Side-chain changes in a minibinder against a DUF427 protein

Our target is a bacterial DUF427 domain-containing protein.

Target sequence: MTQGHTITVERSDRHVRVVHDGHVIAESDRTLVLRETGCPPRYYLPAEDVRLDLLAPSDTHTYCPFKGTASYWSLPGAPDLVWSYPDPKPEVAEIKGRLCFYDVEVS

Starting minibinder: MKEKKEMLDIMINILEIEKGKTDNEDIKELLDDFIKMFESYKKAERFAEDMFEHNFYIAIMFFEEFKEENQ

Structure prediction before any mutation:
Amino acid sequence: MTQGHTITVERSDRHVRVVHDGHVIAESDRTLVLRETGCPPRYYLPAEDVRLDLLAPSDTHTYCPFKGTASYWSLPGAPDLVWSYPDPKPEVAEIKGRLCFYDVEVS
Amino acid sequence: MKEKKEMLDIMINILEIEKGKTDNEDIKELLDDFIKMFESYKKAERFAEDMFEHNFYIAIMFFEEFKEENQ
Repeated sequence: MTQGHTITVERSDRHVRVVHDGHVIAESDRTLVLRETGCPPRYYLPAEDVRLDLLAPSDTHTYCPFKGTASYWSLPGAPDLVWSYPDPKPEVAEIKGRLCFYDVEVS
Repeated sequence: MKEKKEMLDIMINILEIEKGKTDNEDIKELLDDFIKMFESYKKAERFAEDMFEHNFYIAIMFFEEFKEENQ
């Protein structure tokens, strides 16, 4: 039934860098890239590569039938631009606890 | 925004109507999952714009494929 929709998770060799208001808040060579039909690629960074001290936890949660419930974080002046799946669905278990940002630089 | 919340209400209503047309429990569960997704987006103070757009198209794609398989 779902042959037209796929999700893959792969290790990425790409350098991923997150800049907010001129400051580097995350940078990693150890990301997982999640590719989903109809979506741009999303890079999930290990938490240790993220300036967690700069993130404010949010009460926002959203549900995805394929990935589970996302928890969100805010950056100064930018609410809910960072998310994570603390208990992802089995098909994407690899992204557990990694953080994903809307705007990243990939090189 | 108010415009996106109105779009979410329209989409949820469409899914509820389609759910009422079927006795297939697998179809009902699929529709309920997407309804749950869109309901969660209504409660979010700020919309993740690309999540909304992509998940909307994904829901339509799954629904259309499912209808074709069950004709």

Every structure here is a model, and every effect on binding is a computed estimate that no experiment has checked.

We begin with three binder substitutions: F34->I, I58->T and F62->M. F34, in helix 2, rests on target P65 and F66. In helix 3, I58 meets target H5, E36 and F66, while F62 meets T2, H5 and F66. Predicted binding is reduced, so we keep the starting design. I34 has no lasting contact, T58 loses E36 and M62 loses H5. Thinner packing around target F66 is a plausible cause, though we cannot single out one substitution.

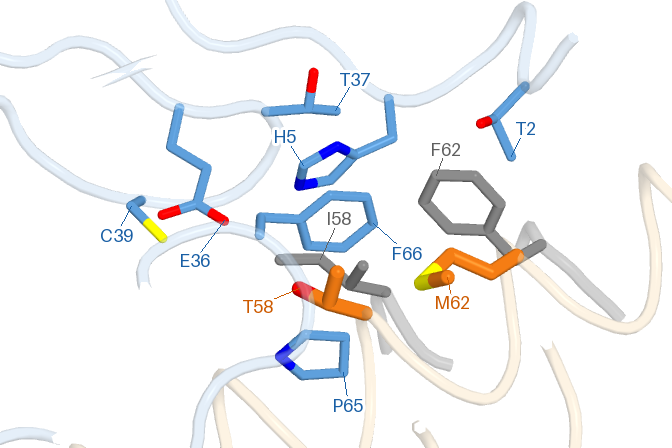
I58->T and F62->M near target H5, E36 and F66, with old side chains gray, new ones orange and target residues blue. Here and below, any dashes link polar atoms that lie close in one sampled model; the description keeps to bonds found in a majority of the models.

Next comes F62->Y alone, adding a hydroxyl to the ring that lies against target T2, H5 and F66. Predicted binding is essentially unchanged, and we keep F62. The tyrosine loses T2 but holds H5 and F66, suggesting that either ring serves here.

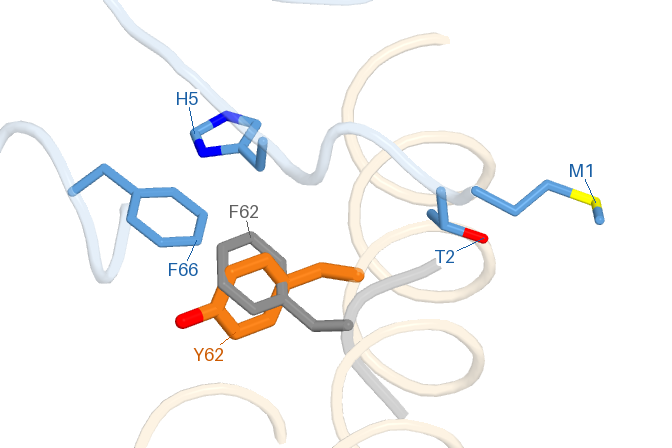
F62->Y beside target T2, H5 and F66.

The binder has its own F66, in helix 3, with no steady contact to the target. F66->M leaves predicted binding about the same and is set aside. Methionine makes no lasting contact either, as fits a position outside the interface.

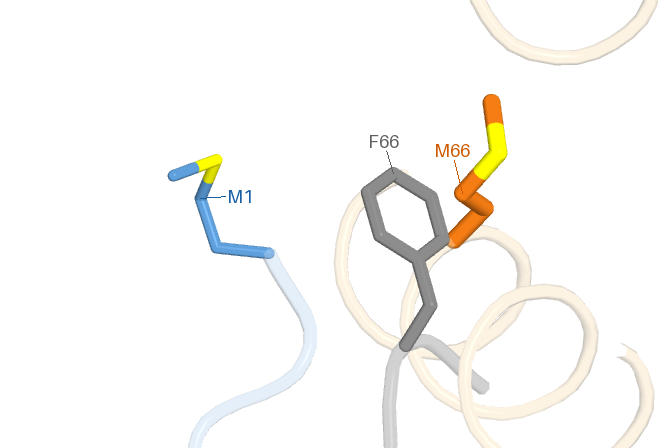
Binder F66->M, with target M1.

Binder H54, in helix 3, touches target G38 and C39 and hydrogen-bonds to the G38 backbone. With H54->I, predicted binding hardly moves, and histidine stays. Isoleucine retains only the C39 contact, so that hydrogen bond appears dispensable.

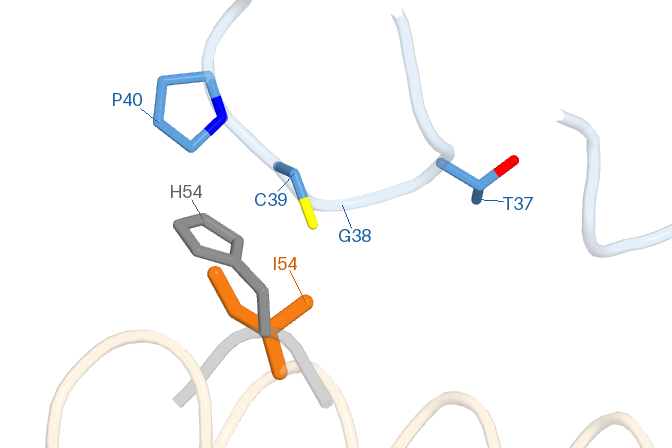
H54->I beside target G38 and C39.

Now we combine K36->L, A44->M and I58->F. Binder K36, in helix 2, leans on target Y63, loop residue A44 grazes T60 and T62, and I58 sits against H5, E36 and F66. The set is predicted to weaken binding and is dropped. L36 keeps Y63, M44 reaches T62, and F58 trades E36 for T37. Binder M61 also loses target G4 and H5, so the larger ring may disturb helix 3, although it is not tested alone.

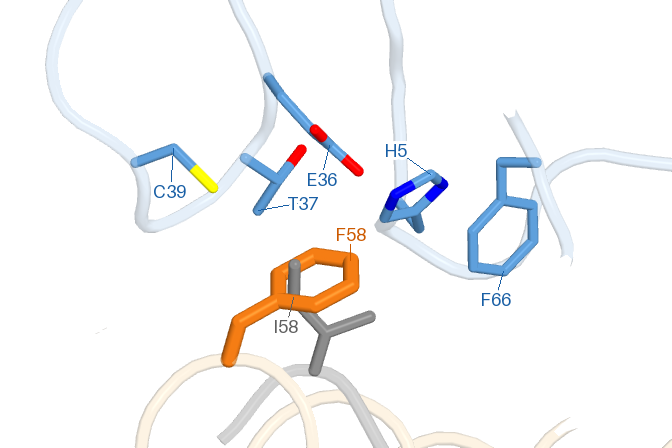
I58->F among target H5, E36, T37 and F66.

The next round brings S40->T, R46->S and F47->L. Binder S40, in helix 2, touches target T62 and hydrogen-bonds to the Y63 backbone. In the following loop, R46 touches target P79, while F47 has no steady partner. Predicted binding is improved, making this the best design so far. T40 preserves the serine's contacts, S46 adds target D80, and L47 settles on Y72. Nearby, binder D50 gains a hydrogen bond to target Y102, and M51 packs against that ring. The loop may fit more closely, but the credit belongs to the group.

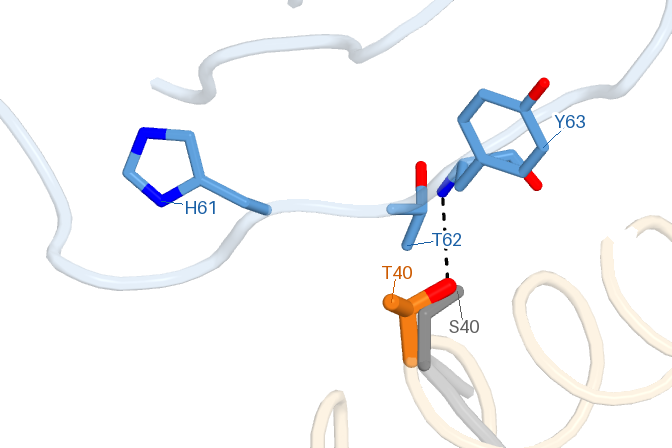
S40->T beside target H61, T62 and Y63.

In the same loop, binder A48 rests against target Y102. A48->P is predicted to strengthen binding, and we carry it forward. Proline keeps Y102 and also reaches L81. Its ring offers more nonpolar surface and restricts the backbone, which may steady the loop just ahead of helix 3.

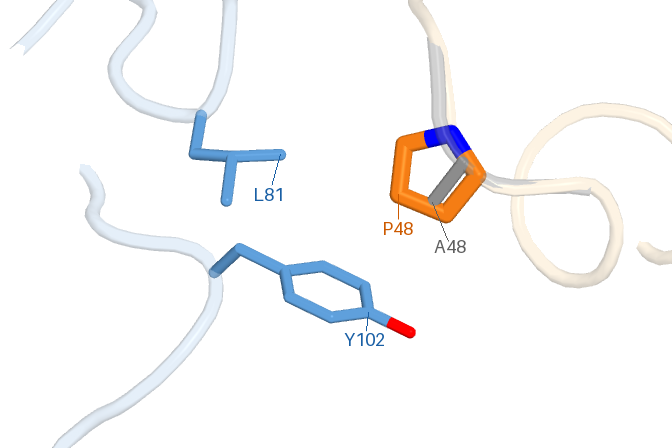
A48->P with target L81 and Y102.

Next door, we try L47->Y, replacing the binder leucine that lies on target Y72. Predicted binding is little changed, so leucine remains. Tyrosine only brushes Y72 and D80. Binder S46 gains a hydrogen bond to target D80 while D50 loses its bond to Y102, and such shifts may cancel.

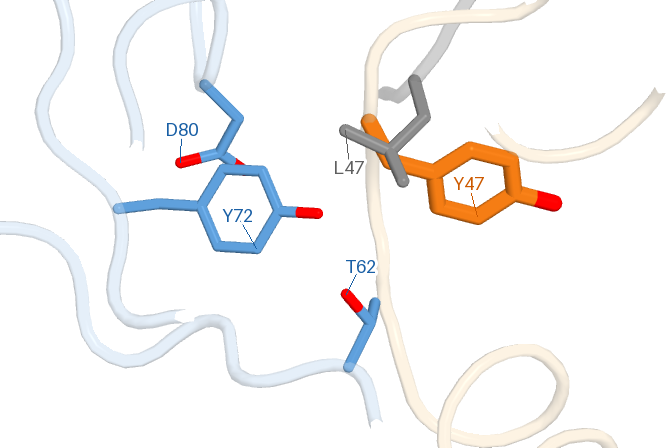
L47->Y near target Y72 and D80.

We turn to D26->R, K36->Q and M51->D. Binder D26, in helix 2, has no steady target contact, K36 touches target Y63, and M51, in helix 3, lies against W83 and Y102. Predicted binding is reduced, and none is kept. R26 finds no partner and Q36 holds Y63. D51 forms a salt bridge with target R42 and a hydrogen bond to Y102, but loses W83. Those polar contacts may not repay the cost of putting a charge beside aromatic rings.

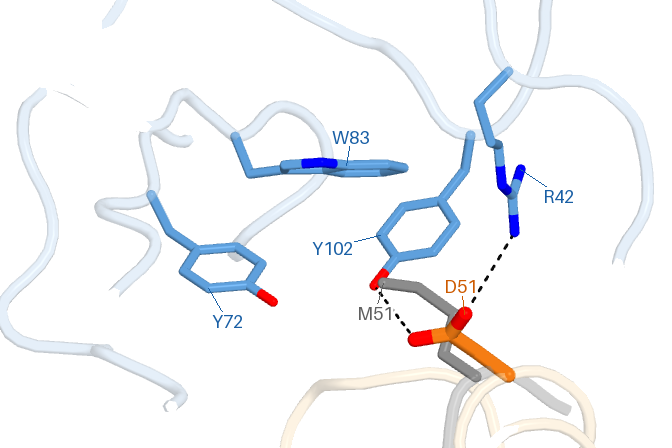
M51->D among target R42, W83 and Y102.

Consider T40->E, I58->V and E65->K. Binder T40 touches target T62 and hydrogen-bonds to the Y63 backbone, I58 meets H5 and F66, and E65, in helix 3, touches T2. Together they are predicted to weaken binding sharply, and are discarded. E40 touches target H61 and T62 but loses the backbone bond, V58 keeps its partners, and K65 scarcely reaches T2. Binder F34 also loses target F66. Glutamate's longer, charged side chain may unseat helix 2, though the other substitutions could contribute.

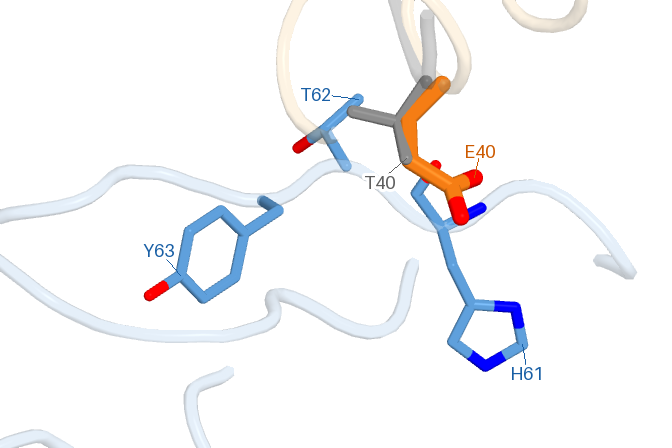
T40->E beside target H61, T62 and Y63.

Back in the binder loop, S46 touches target P79 and D80. After S46->N, predicted binding is much the same, and we stay with serine. Asparagine meets both residues too, so either small polar side chain seems to fit.

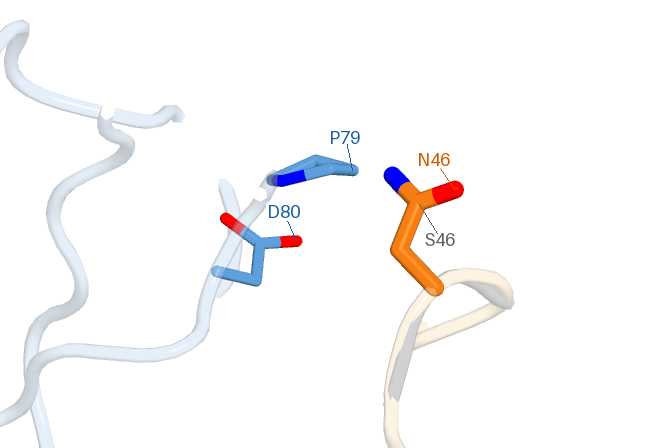
S46->N beside target P79 and D80.

L47->G removes the binder side chain that rests on target Y72. Predicted binding is greatly reduced, so L47 stays. Glycine only grazes Y102, while binder P48 loses target L81 and D50 loses Y102. Since tyrosine is tolerated here with little direct contact, the likely problem is a loop left unsupported and too flexible to position its neighbors.

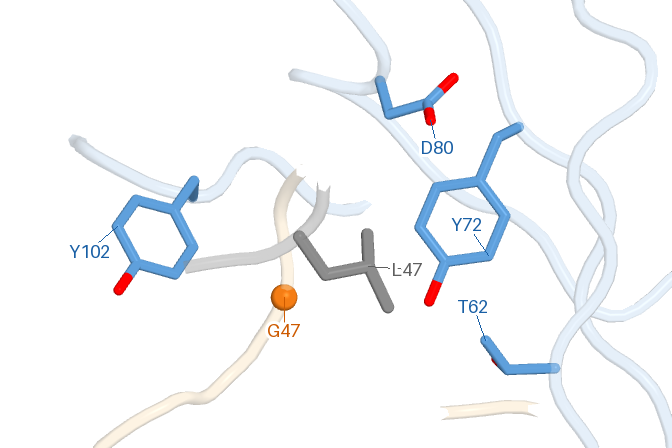
L47->G near target Y72, D80 and Y102.

Y41->F takes the hydroxyl off a helix 2 ring that touches target T62. Predicted binding is effectively unchanged, and we retain tyrosine. Phenylalanine makes the same contact, suggesting that the hydroxyl adds little.

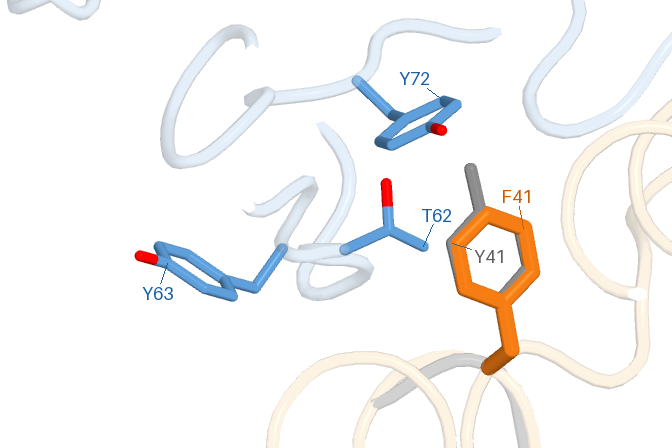
Y41->F near target T62, Y63 and Y72.

Now we try E65->A, shortening the binder side chain that touches target T2. Predicted binding stays about level, and the substitution is not adopted. Alanine hardly reaches T2, so this contact at the edge of the site is probably minor.

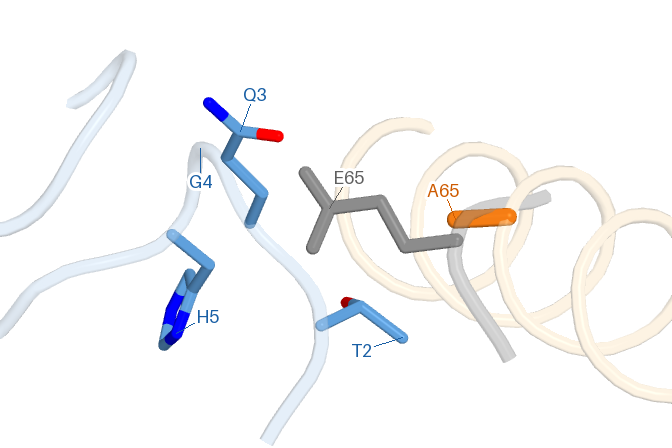
E65->A near target T2, Q3 and G4.

We return to binder M51, against target W83 and Y102, with M51->F. This is predicted to strengthen binding and joins the best design so far. Phenylalanine keeps both partners, and its flat, rigid ring probably fits these aromatics better than a flexible methionine. Binder H54 also shifts its hydrogen bond from the target G38 backbone to E36.

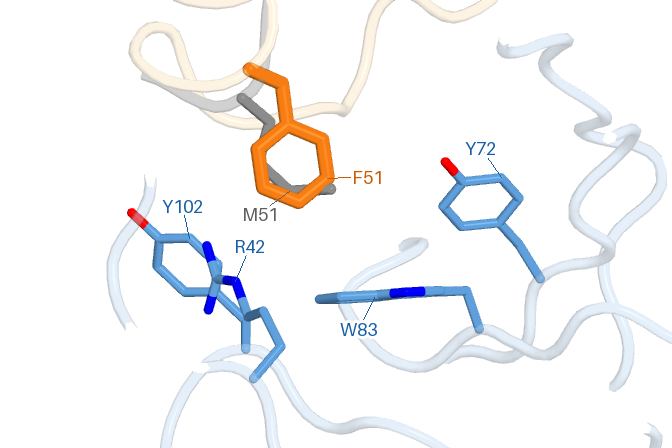
M51->F among target R42, W83 and Y102.

Binder N55, in helix 3, has no lasting contact with the target. With N55->A, predicted binding is improved, and we keep the alanine. It has no target partner either, so direct contacts do not explain the gain. Alanine favors helices more than asparagine does and may stabilize this one. Beside it, H54 now hydrogen-bonds to the target T37 backbone instead of E36.

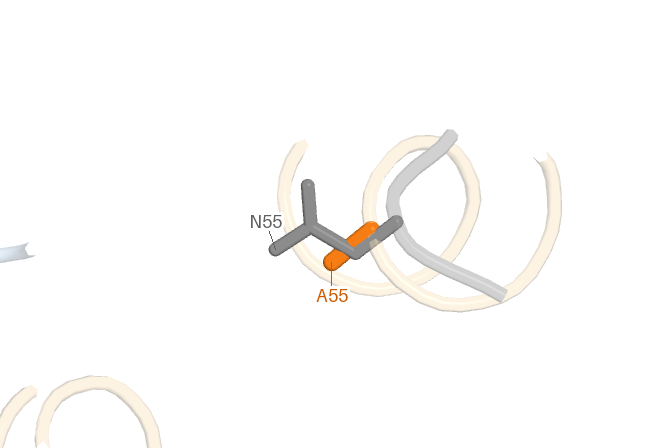
N55->A, with no target residue close enough to be drawn.

Next we change three binder phenylalanines: F34->Y, F51->W and F62->M. F34 touches target P65 and F66, F51 touches W83 and Y102, and F62 touches H5 and F66. Predicted binding is reduced by a large margin, and all three phenylalanines stay. W51 keeps its partners and adds a hydrogen bond to target Y72, but Y34 loses F66 and M62 has no steady contact. As in the first round, uncovering target F66 is a likely cost, though tryptophan's bulk could also matter.

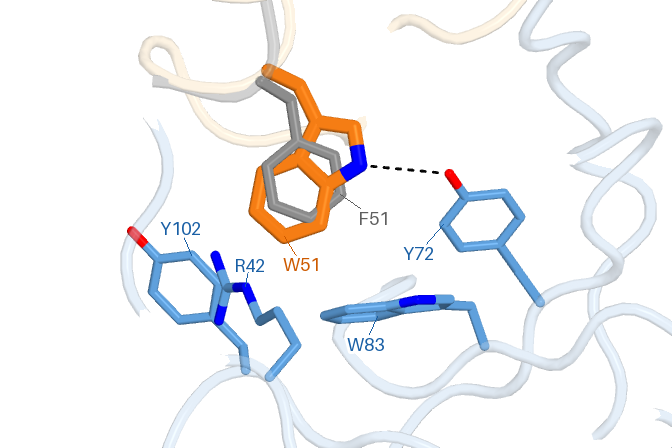
F51->W among target Y72, W83 and Y102.

Another round combines S46->G, D50->K and F51->E. Binder S46 touches target P79 and D80, D50 hydrogen-bonds to Y102, and F51 lies against W83 and Y102. The combination is predicted to weaken binding and is left behind. G46 and K50 have no steady partners, and binder P48 loses target L81. E51 forms a salt bridge with target R42 but gives up W83, echoing aspartate at this position. Again the salt bridge does not appear to offset the losses around it.

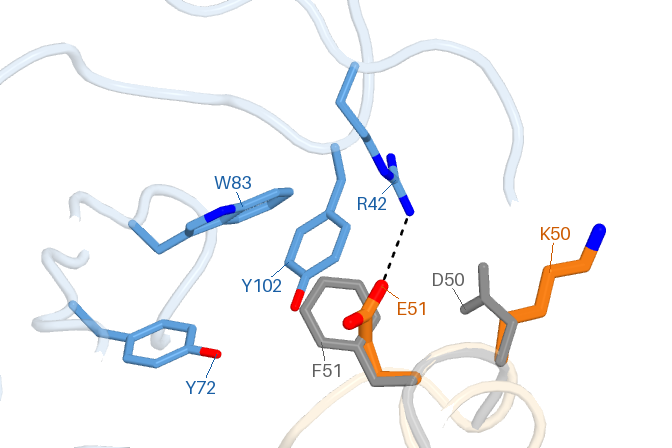
F51->E and D50->K near target R42, W83 and Y102.

We now try K36->Q by itself, where the binder's lysine leans on target Y63. Predicted binding is practically unchanged, and lysine is retained. Glutamine keeps the contact, so the positive charge seems unnecessary. This also points toward M51->D or D26->R as the cause of the earlier decline that included K36->Q.

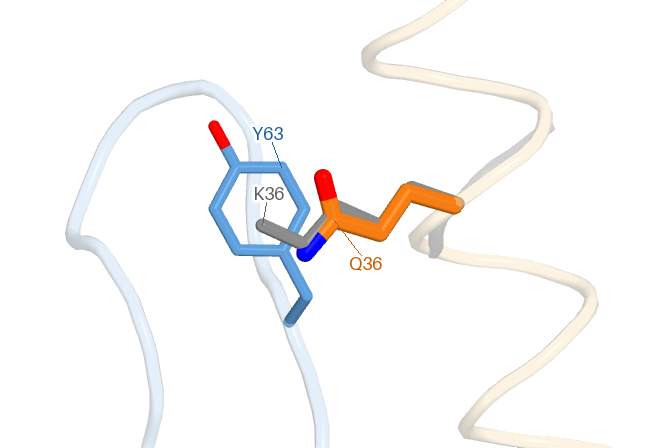
K36->Q beside target Y63.

The best design overall carries S40->T, R46->S, F47->L, A48->P, M51->F and N55->A. Its predicted binding is greatly improved over the start, and its interface is modeled with confidence.

Final minibinder: MKEKKEMLDIMINILEIEKGKTDNEDIKELLDDFIKMFETYKKAESLPEDFFEHAFYIAIMFFEEFKEENQ

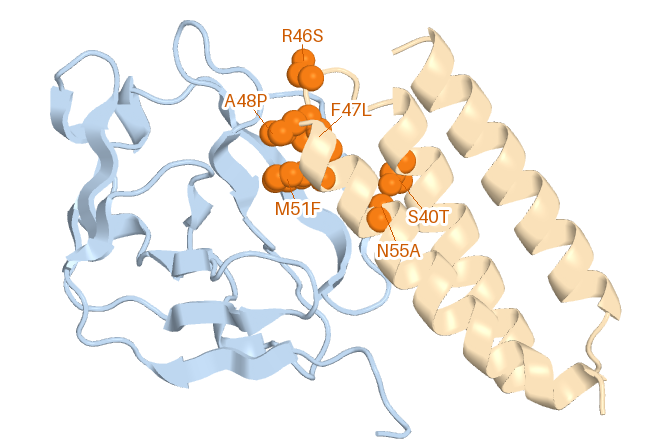
The final complex, with the target pale blue, the binder pale orange and side chains that differ from the start as orange spheres.

So what does this target want? The predictions favor two helices and their connecting loop, each covering its own patch. In helix 2, binder D33 hydrogen-bonds to target Y63, M37 covers Y63 and P65, and a small hydroxyl side chain at 40 bonds to the Y63 backbone. In the loop, they favor a small polar residue at 46, a substantial side chain such as leucine at 47, and proline at 48 against target L81 and Y102.

In helix 3, the models favor aspartate at 50 bonding to target Y102, phenylalanine at 51 against W83 and Y102, and helix-friendly alanine at 55. Binder F34, I58 and F62 form a nonpolar cover over target F66 that seems worth preserving, with tyrosine acceptable at 62. Binder positions 36, 41, 54, 65 and 66 tolerate the single substitutions tried.

The clearest thing to avoid is glycine at 47. With less certainty, because these changes come in groups, the predictions also argue against glutamate at 40, lysine at 50, stripping the packing from target F66, and trading nonpolar contact at 51 for a salt bridge to target R42.